Student: How does this minibinder sit on its target, an archaeal CopG family transcriptional regulator?

Target: MATTIQVSESTRKKLARMKSSPRETYDELLNKLLSLVPEGDDEGRYTQAFRVGLLEARLDIKEGRLTPLPEAKKRLGL

Starting design: GILSEFGHFSFKKKPDSPGNSNGVLIFYLPEDEDDPDDEIALNVDITVDKKNKKLTFEYESIAKSEKAKKLVKELEKEIEEEFKKDL

Backbone model:
Amino acid sequence: MATTIQVSESTRKKLARMKSSPRETYDELLNKLLSLVPEGDDEGRYTQAFRVGLLEARLDIKEGRLTPLPEAKKRLGL
Amino acid sequence: GILSEFGHFSFKKKPDSPGNSNGVLIFYLPEDEDDPDDEIALNVDITVDKKNKKLTFEYESIAKSEKAKKLVKELEKEIEEEFKKDL
């Protein structure tokens, strides 16, 4: 069953430019992008929570959003 | 130690539960070679119960080589030792 999502015009244009051909659907493109997040290994699949965390960590590191250990402890109430 | 050499990680605070403070540490360790597919990562889900002075750690990781698996296990040990200092 197909559903819809709402994105800004700028986001739609960015997605369109990432298509490998005019025949690639947005659905195919989005699934391709999602597959770039590791899915599992010989021991099994990773949890979705882990996969989301990996994506967020890669972005944090890319953007220089690092957390010093003392700050993490403070936010945990330690 | 390994923690002092890897000072960059992602932290996400999770909503508190009754009596607990929760968060997730995510270490994304660079591959030790020029292989872009040899990713090493460690996720640490931490629960802090300050009233009972108890910490709970849950782990999930990516480590393909035996060297990487050993590094991850050493990092897990150091994280537990470091966080237990504050109880």
């Amino acid at each position: 069953m197909a559903t819809t999502i709402q994105v800004s015009e700028s986001t739609r244009k960015k997605l369109a430019r990432m298509k490998s051909s005019p025949r690639e659907t947005y659905d195919e493109l989005l699934n391709k992008l999602l597959s770039l997040v590791p899915e599992g290994d010989d021991e099994g699949r990773y949890t979705q929570a882990f996969r989301v965390g990996l994506l967020e960590a890669r972005l944090d590191i890319k953007e220089g959003r690092l957390t010093p250990l003392p700050e993490a402890k403070k936010r945990l109430g330690l | 130690g390994i923690l002092s050499e890897f000072g960059h990680f992602s932290f996400k605070k999770k909503p508190d539960s009754p009596g607990n403070s929760n968060g997730v540490l995510i270490f994304y360790l660079p591959e030790d070679e020029d292989d872009p597919d040899d990713e090493i990562a460690l996720n640490v889900d931490i629960t802090v119960d300050k009233k009972n002075k108890k910490l709970t750690f849950e782990y999930e990781s990516i480590a393909k080589s035996e060297k990487a698996k050993k590094l991850v296990k050493e990092l897990e040990k150091e994280i537990e030792e470091e966080f237990k200092k504050d109880l």

Tutor: It lays its strands and a helix against the target's C-terminal helices and loops. Binder Phe11 and Phe83 cover a largely hydrophobic patch around target Leu76, binder Glu60 and Ile62 meet target Phe50, and salt bridges reach target Arg58, Asp60 and Lys73. All structures and outcomes here come from computer predictions assessed at the interface, not from measurements.

Student: Changes are always in the binder, and we'll call the best design so far the parent. What about p.Val48Tyr with p.Ser61Trp? Val48 rests against target Leu76 and Leu78, while Ser61 grazes target Tyr46 and Phe50.

Tutor: That design is predicted to bind far more weakly, and it has no reliable pose. Two large rings may crowd the interface, though either could be responsible.

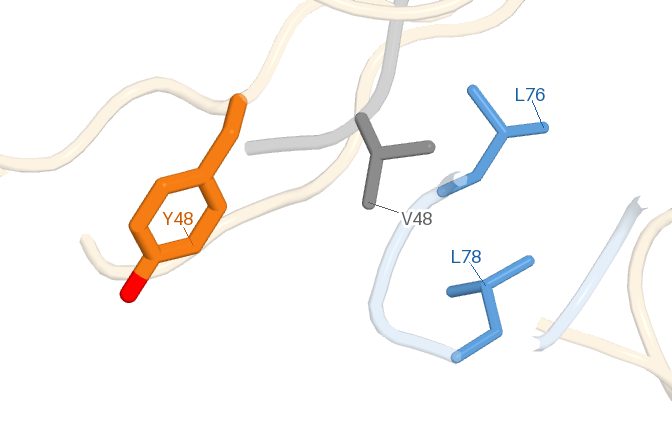
The p.Val48Tyr variant laid onto the parent's pose by target Leu76 and Leu78, with the old side chain gray, the new one orange and target residues blue. In every panel, a dashed line is a polar contact in that particular model; the discussion ignores those that don't recur across predictions.

Student: And p.Ile46Asn with p.Glu60Asn? Ile46 touches target Leu76. Glu60 lies against target Thr47 and Phe50, hydrogen bonding to Thr47's side chain and backbone.

Tutor: A large predicted loss, with the binder's placement uncertain. Asparagine is a polar substitute for isoleucine's hydrophobic contact, and it may be too short for glutamate's hydrogen bonds.

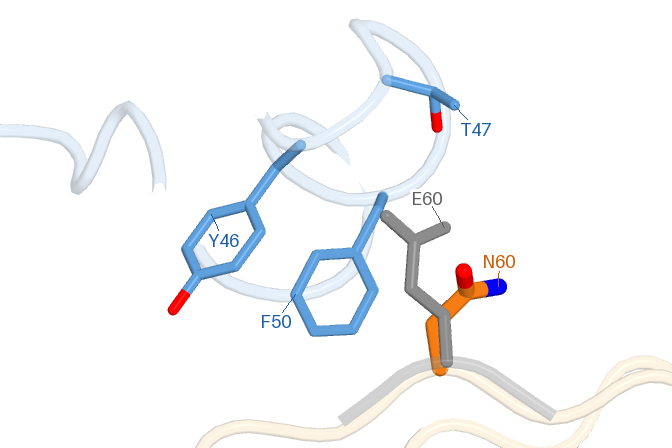
Binder p.Glu60Asn with target Tyr46, Thr47 and Phe50.

Student: What about p.Phe11Leu with p.Leu87Gly? Phe11 nestles among target Thr67, Ala72, Arg75 and Leu76, while Leu87 only brushes target Leu78.

Tutor: Predicted binding is sharply reduced, and no dependable pose emerges. I suspect position 11, which has more to lose: branched leucine may fit the ring's space poorly.

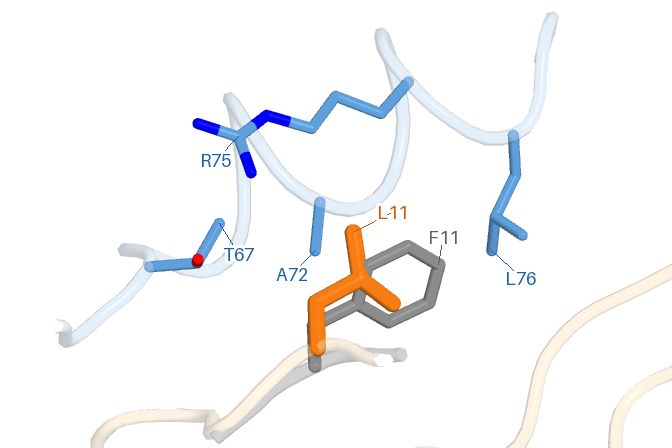
Binder p.Phe11Leu with target Thr67, Ala72, Arg75 and Leu76.

Student: Take p.Lys12Asn with p.Glu60Tyr. Lys12 touches target Glu56 and forms a salt bridge with target Asp60, and binder Glu60 holds target Thr47.

Tutor: The pair is predicted to bind much more weakly. Asn12 hardly reaches the acidic residues, and Tyr60 touches target Phe50 without bonding to Thr47. Losing two polar anchors probably explains it.

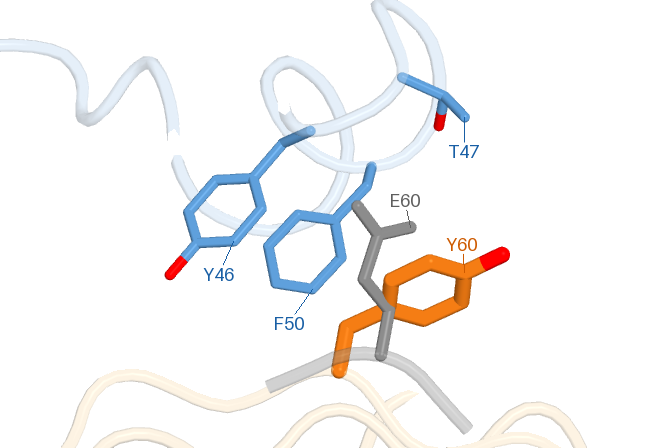
Binder p.Glu60Tyr with target Tyr46, Thr47 and Phe50.

Student: How about p.Glu60Ala with p.Ser61Thr, replacing the Thr47 partner and its neighbor, which skims target Tyr46 and Phe50?

Tutor: That is a predicted loss. Ala60 contacts target Tyr46 and Phe50, and Thr61 gains a backbone hydrogen bond to Tyr46. Apparently these don't replace the bonds to Thr47.

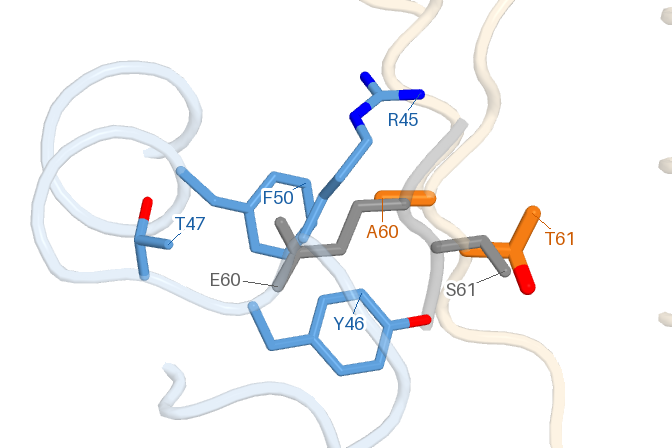
Binder p.Glu60Ala and p.Ser61Thr with target Arg45, Tyr46, Thr47 and Phe50.

Student: And p.Asn22Gly with p.Ile26Val? Asn22 grazes target Leu76, and Ile26 sits on target Gly53 and Ala57.

Tutor: Predicted binding is improved, making this the new parent. Gly22 still grazes Leu76, and Val26 keeps only Ala57. A smaller side chain might let the strand settle against the target helix, but the contacts don't establish why the pair helps.

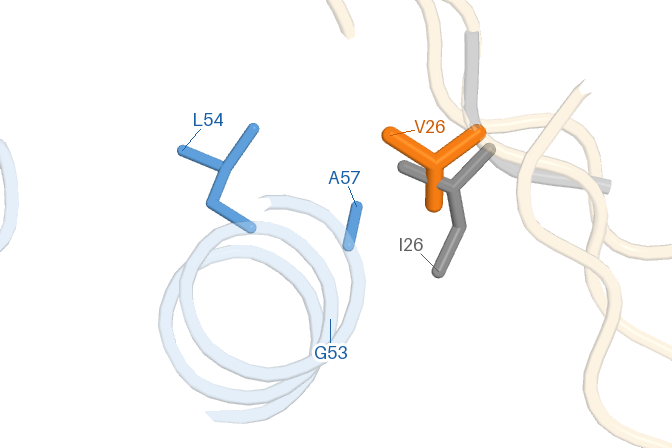
Binder p.Ile26Val with target Gly53, Leu54 and Ala57.

Student: What of p.Ala41Val, p.Asn43Thr and p.Ile46Val? The old residues skim target Leu54, touch target Phe50 and touch target Leu76, respectively.

Tutor: Together they are predicted to bind more weakly. Val41 meets Leu54 and Thr43 keeps Phe50, but Val46 scarcely reaches Leu76. Binder Tyr28 also loses its packing on Leu54, so the new contact may come at the expense of existing ones.

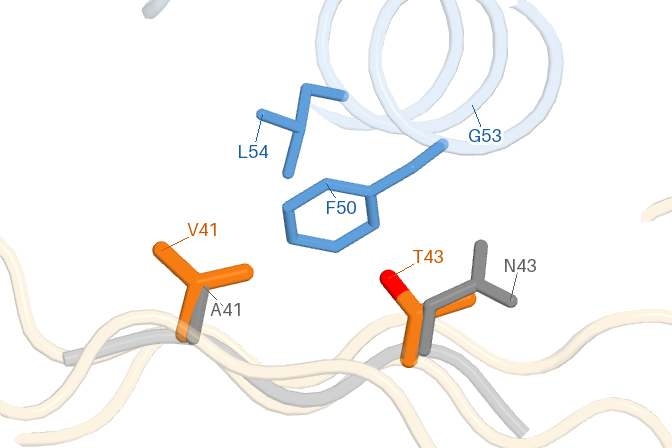
Binder p.Asn43Thr and p.Ala41Val with target Phe50, Gly53 and Leu54.

Student: Consider p.Phe11Ile with p.Tyr28Arg. Phe11 fills its site by target Ala72 and Leu76. Tyr28 covers target Leu54, Ala57, Arg58 and Ile61, hydrogen bonding to Arg58 and the Leu54 backbone.

Tutor: The predicted loss is large, and the pose is unresolved. Two well-packed rings disappear, and the new arginine could repel target Arg58.

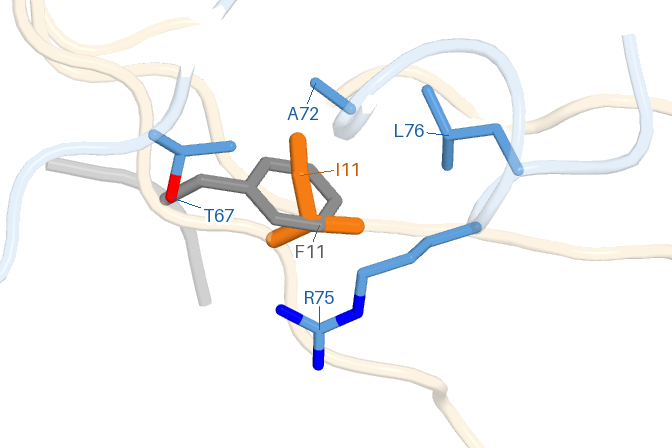
The p.Phe11Ile variant laid onto the parent's pose by target Thr67, Ala72, Arg75 and Leu76.

Student: And p.Phe11Ala with p.Phe83Trp? Phe11 occupies that same site, while Phe83 contacts target Leu69, Lys73, Leu76 and Leu78.

Tutor: Predicted binding is greatly reduced. Trp83 keeps all four partners, whereas Ala11 loses target Thr67. Alanine probably leaves the site underfilled, although tryptophan's bulk could also matter.

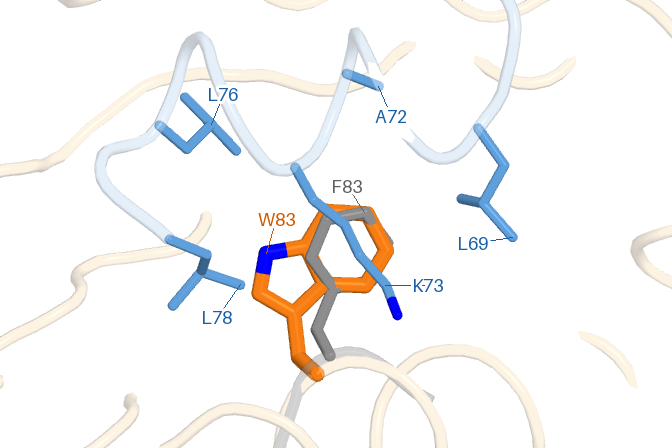
Binder p.Phe83Trp with target Leu69, Ala72, Lys73, Leu76 and Leu78.

Student: What about p.Gly7Leu, p.Phe11Ala and p.Val26Ile? Gly7 makes a backbone hydrogen bond with target Leu69, Phe11 sits by target Ala72 and Leu76, and Val26 touches target Ala57.

Tutor: This design is predicted to bind far more weakly. Ile26 keeps Ala57, but Leu7 has no lasting contact and Ala11 only skims target Ala72 and Arg75. Binder Phe9's backbone bond and Lys12's salt bridge also vanish, suggesting that the whole segment loosens.

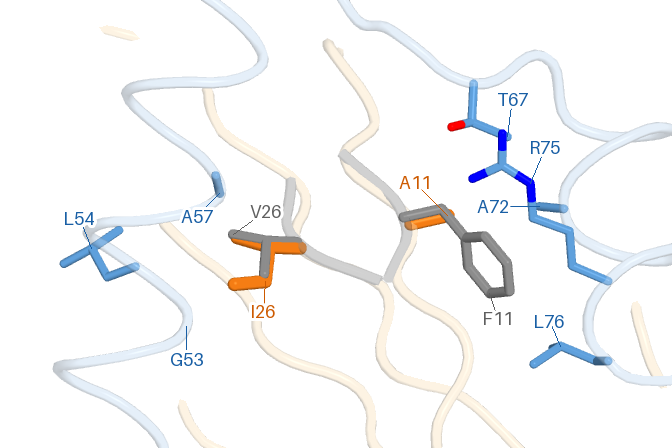
Binder p.Phe11Ala and p.Val26Ile with target Gly53, Leu54, Ala57, Thr67, Ala72, Arg75 and Leu76.

Student: Suppose p.Gly7Met comes with p.Lys12Tyr, replacing the residues that bond to the target's Leu69 backbone and Asp60.

Tutor: That gives a large predicted loss. Neither new residue holds a steady contact. Tyrosine lacks the charge for the acidic patch, and a long side chain at 7 may disturb the loop.

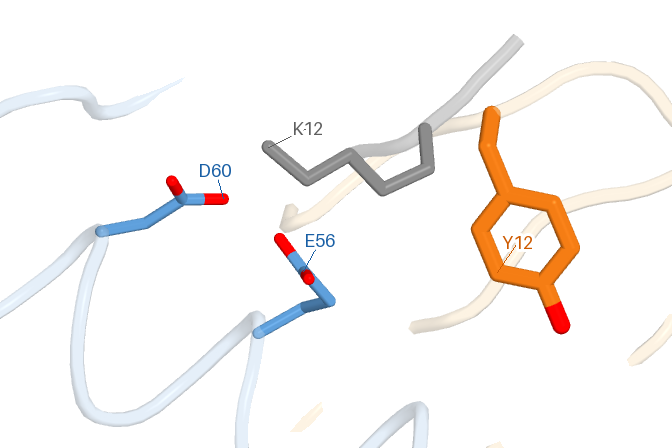
Binder p.Lys12Tyr with target Glu56 and Asp60.

Student: And p.Phe9Val with p.Lys12Arg? Phe9 touches target Leu69 and Ala72 and pairs its backbone with target Thr67's. Lys12 bridges to target Asp60.

Tutor: This one is predicted to bind more tightly and becomes the parent. Val9 gives up the packing but keeps the backbone bond. Arg12 bridges to both target Glu56 and Asp60, despite nearby target Arg65. Its broad charged group plausibly helps, though the changes aren't separated.

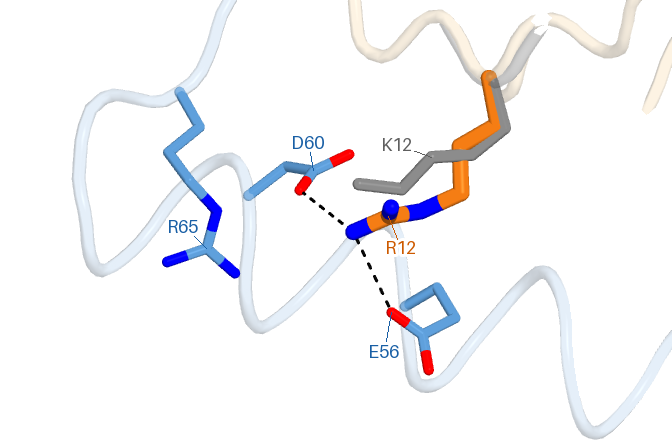
Binder p.Lys12Arg with target Glu56, Asp60 and Arg65.

Student: How about p.Gly7Pro with p.Asp86Ser? Gly7 bonds to target Leu69's backbone, and Asp86 forms a salt bridge with target Lys73 while touching target Leu78.

Tutor: Predicted binding is essentially unchanged, so the parent stays. Pro7 retains the backbone bond, which leucine and methionine lose. Ser86 keeps Leu78 and hydrogen bonds to Lys73, perhaps compensating for the missing charge.

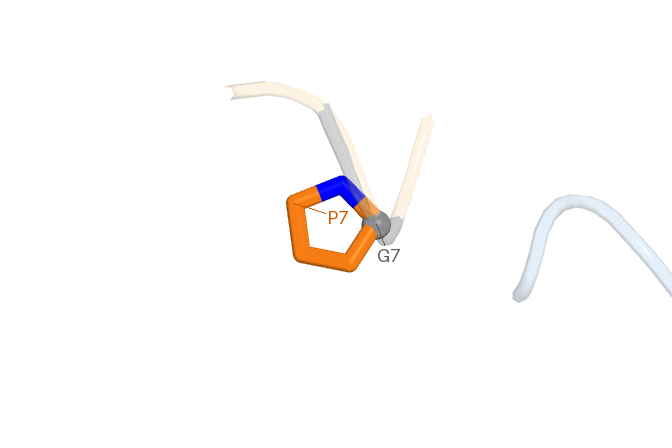
Binder p.Gly7Pro, with no target residue close enough to be drawn.

Student: What about p.Val9Thr with p.Glu60Phe? Val9 bonds to target Thr67's backbone, and Glu60 to target Thr47.

Tutor: Predicted binding is much reduced. Thr9 keeps its bond, but Phe60 retains only target Phe50, and binder Gly7 and Tyr28 lose hydrogen bonds too. A ring cannot accept Thr47's hydrogen bonds as a carboxylate does, making position 60 the likelier cause.

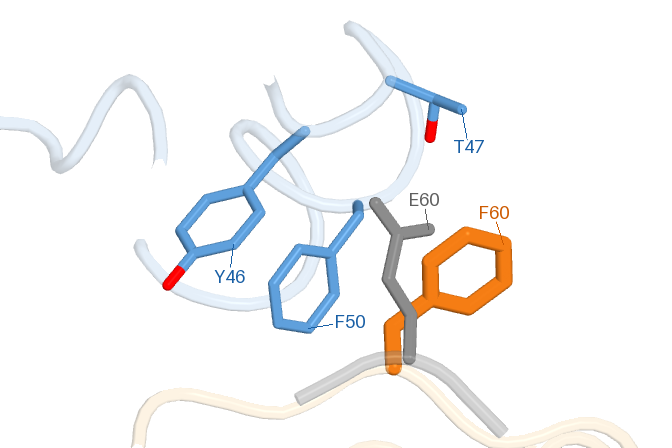
Binder p.Glu60Phe with target Tyr46, Thr47 and Phe50.

Student: And p.Phe11Met with p.Glu39Leu? Phe11 contacts target Thr67, Ala72, Arg75 and Leu76, and Glu39 forms a salt bridge with target Arg58.

Tutor: It is predicted to bind about as tightly as the parent, which stays. Met11 keeps all four partners, so a long, flexible chain may fit where leucine, isoleucine and alanine seem not to. Leu39 just brushes target Pro38 and Arg58, suggesting that bridge is dispensable.

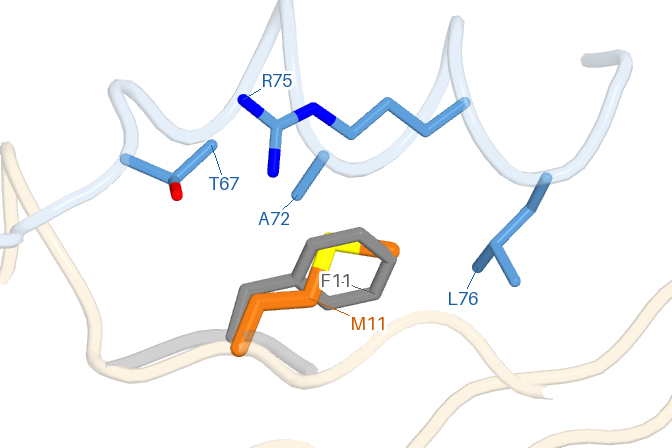
Binder p.Phe11Met with target Thr67, Ala72, Arg75 and Leu76.

Student: Take p.Gly7Pro, p.His8Gly and p.Asn43Ser. Gly7 bonds to target Leu69, His8 lies along target Leu66, Thr67 and Pro68, and Asn43 touches target Phe50.

Tutor: A predicted gain, and all three carry forward. Pro7 and Gly8 only graze the target, while Ser43 keeps Phe50. Elsewhere, binder Ser10 regains packing on target Asp60, and Val26 reaches target Gly53. The proline-glycine loop might seat the strands better, but no single change can take the credit.

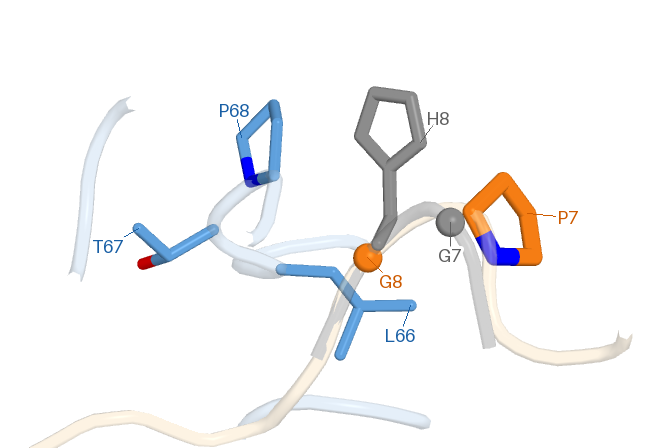
Binder p.His8Gly and p.Gly7Pro with target Leu66, Thr67 and Pro68.

Student: What of p.Pro30Ala with p.Asp86Ser? Pro30 has no persistent target contact, and Asp86 meets target Lys73 and Leu78.

Tutor: There is no real predicted gain or loss, and neither change is kept. Ala30 stays clear of the target, and Ser86 again trades the salt bridge for a hydrogen bond, which seems sufficient.

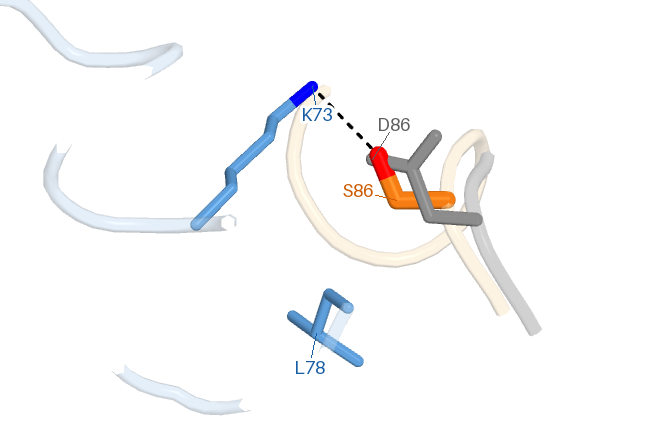
Binder p.Asp86Ser with target Lys73 and Leu78.

Student: And p.Lys50Thr, p.Glu60Asp and p.Asp86Ser? Lys50 touches target Gly77, Glu60 bonds to target Thr47, and Asp86 bridges to target Lys73.

Tutor: The design is predicted to bind much more weakly, without a trustworthy pose. Ser86 is tolerated in other designs, pointing to the other two changes. Aspartate keeps the charge but may fall short of Thr47, though Thr50 could contribute.

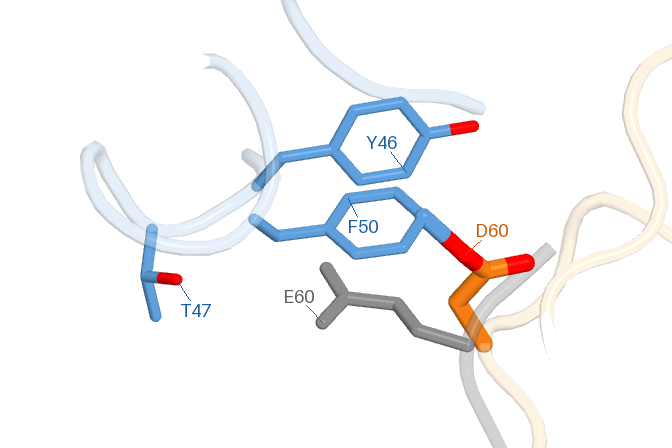
Binder p.Glu60Asp with target Tyr46, Thr47 and Phe50.

Student: How about p.Glu39Ile, p.Ile79Val and p.Asp86Ser? Glu39 bridges to target Arg58, Ile79 has no steady target contact, and Asp86 pairs with target Lys73.

Tutor: Predicted binding is about unchanged, so the parent stands. Ile39 skims target Pro38, Val79 stays off the interface, and Ser86 hydrogen bonds to Lys73. Neither salt bridge appears essential.

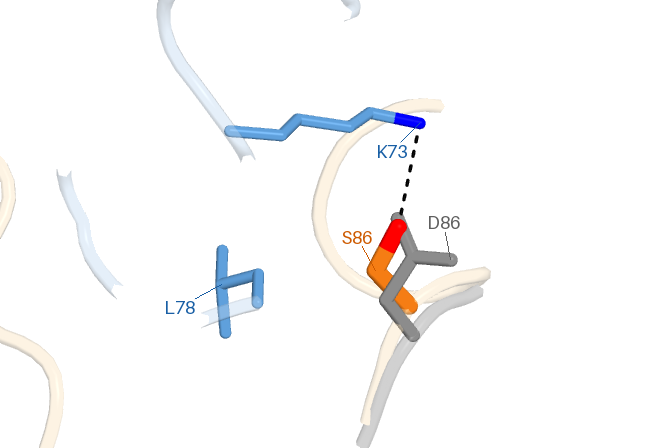
Binder p.Asp86Ser beside target Lys73 and Leu78.

Student: Which design comes out best overall?

Tutor: The one carrying p.Gly7Pro, p.His8Gly, p.Phe9Val, p.Lys12Arg, p.Asn22Gly, p.Ile26Val and p.Asn43Ser. It is predicted to bind far more tightly than the start, with a confidently modelled interface.

Its sequence: GILSEFPGVSFRKKPDSPGNSGGVLVFYLPEDEDDPDDEIALSVDITVDKKNKKLTFEYESIAKSEKAKKLVKELEKEIEEEFKKDL

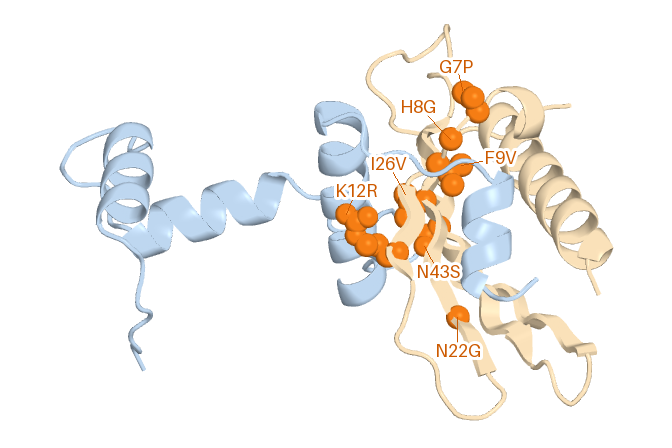
The whole final complex, target pale blue and binder pale orange, with side chains that differ from the start as orange spheres.

Student: So what does this target want from a binder?

Tutor: Since the changes come in groups, each preference is an inference. The predictions favor phenylalanine or methionine at binder position 11, against target Ala72 and Leu76, with Phe83 and Val48 covering target Leu78. They favor glutamate at 60 for target Thr47, a positive charge at 12, preferably arginine, for target Glu56 and Asp60, and Tyr28 along the target helix around Leu54.

The best design also has compact residues at 8, 9, 22, 26 and 43, proline at 7, and a backbone bond from 9 to target Thr67. The charges at binder 39 and 86 look optional. The predictions argue against replacing binder Glu60, even with aspartate, removing the charge at 12, placing alanine or branched aliphatic residues at 11, putting long side chains at 7, or adding large rings at 48 and 61 together.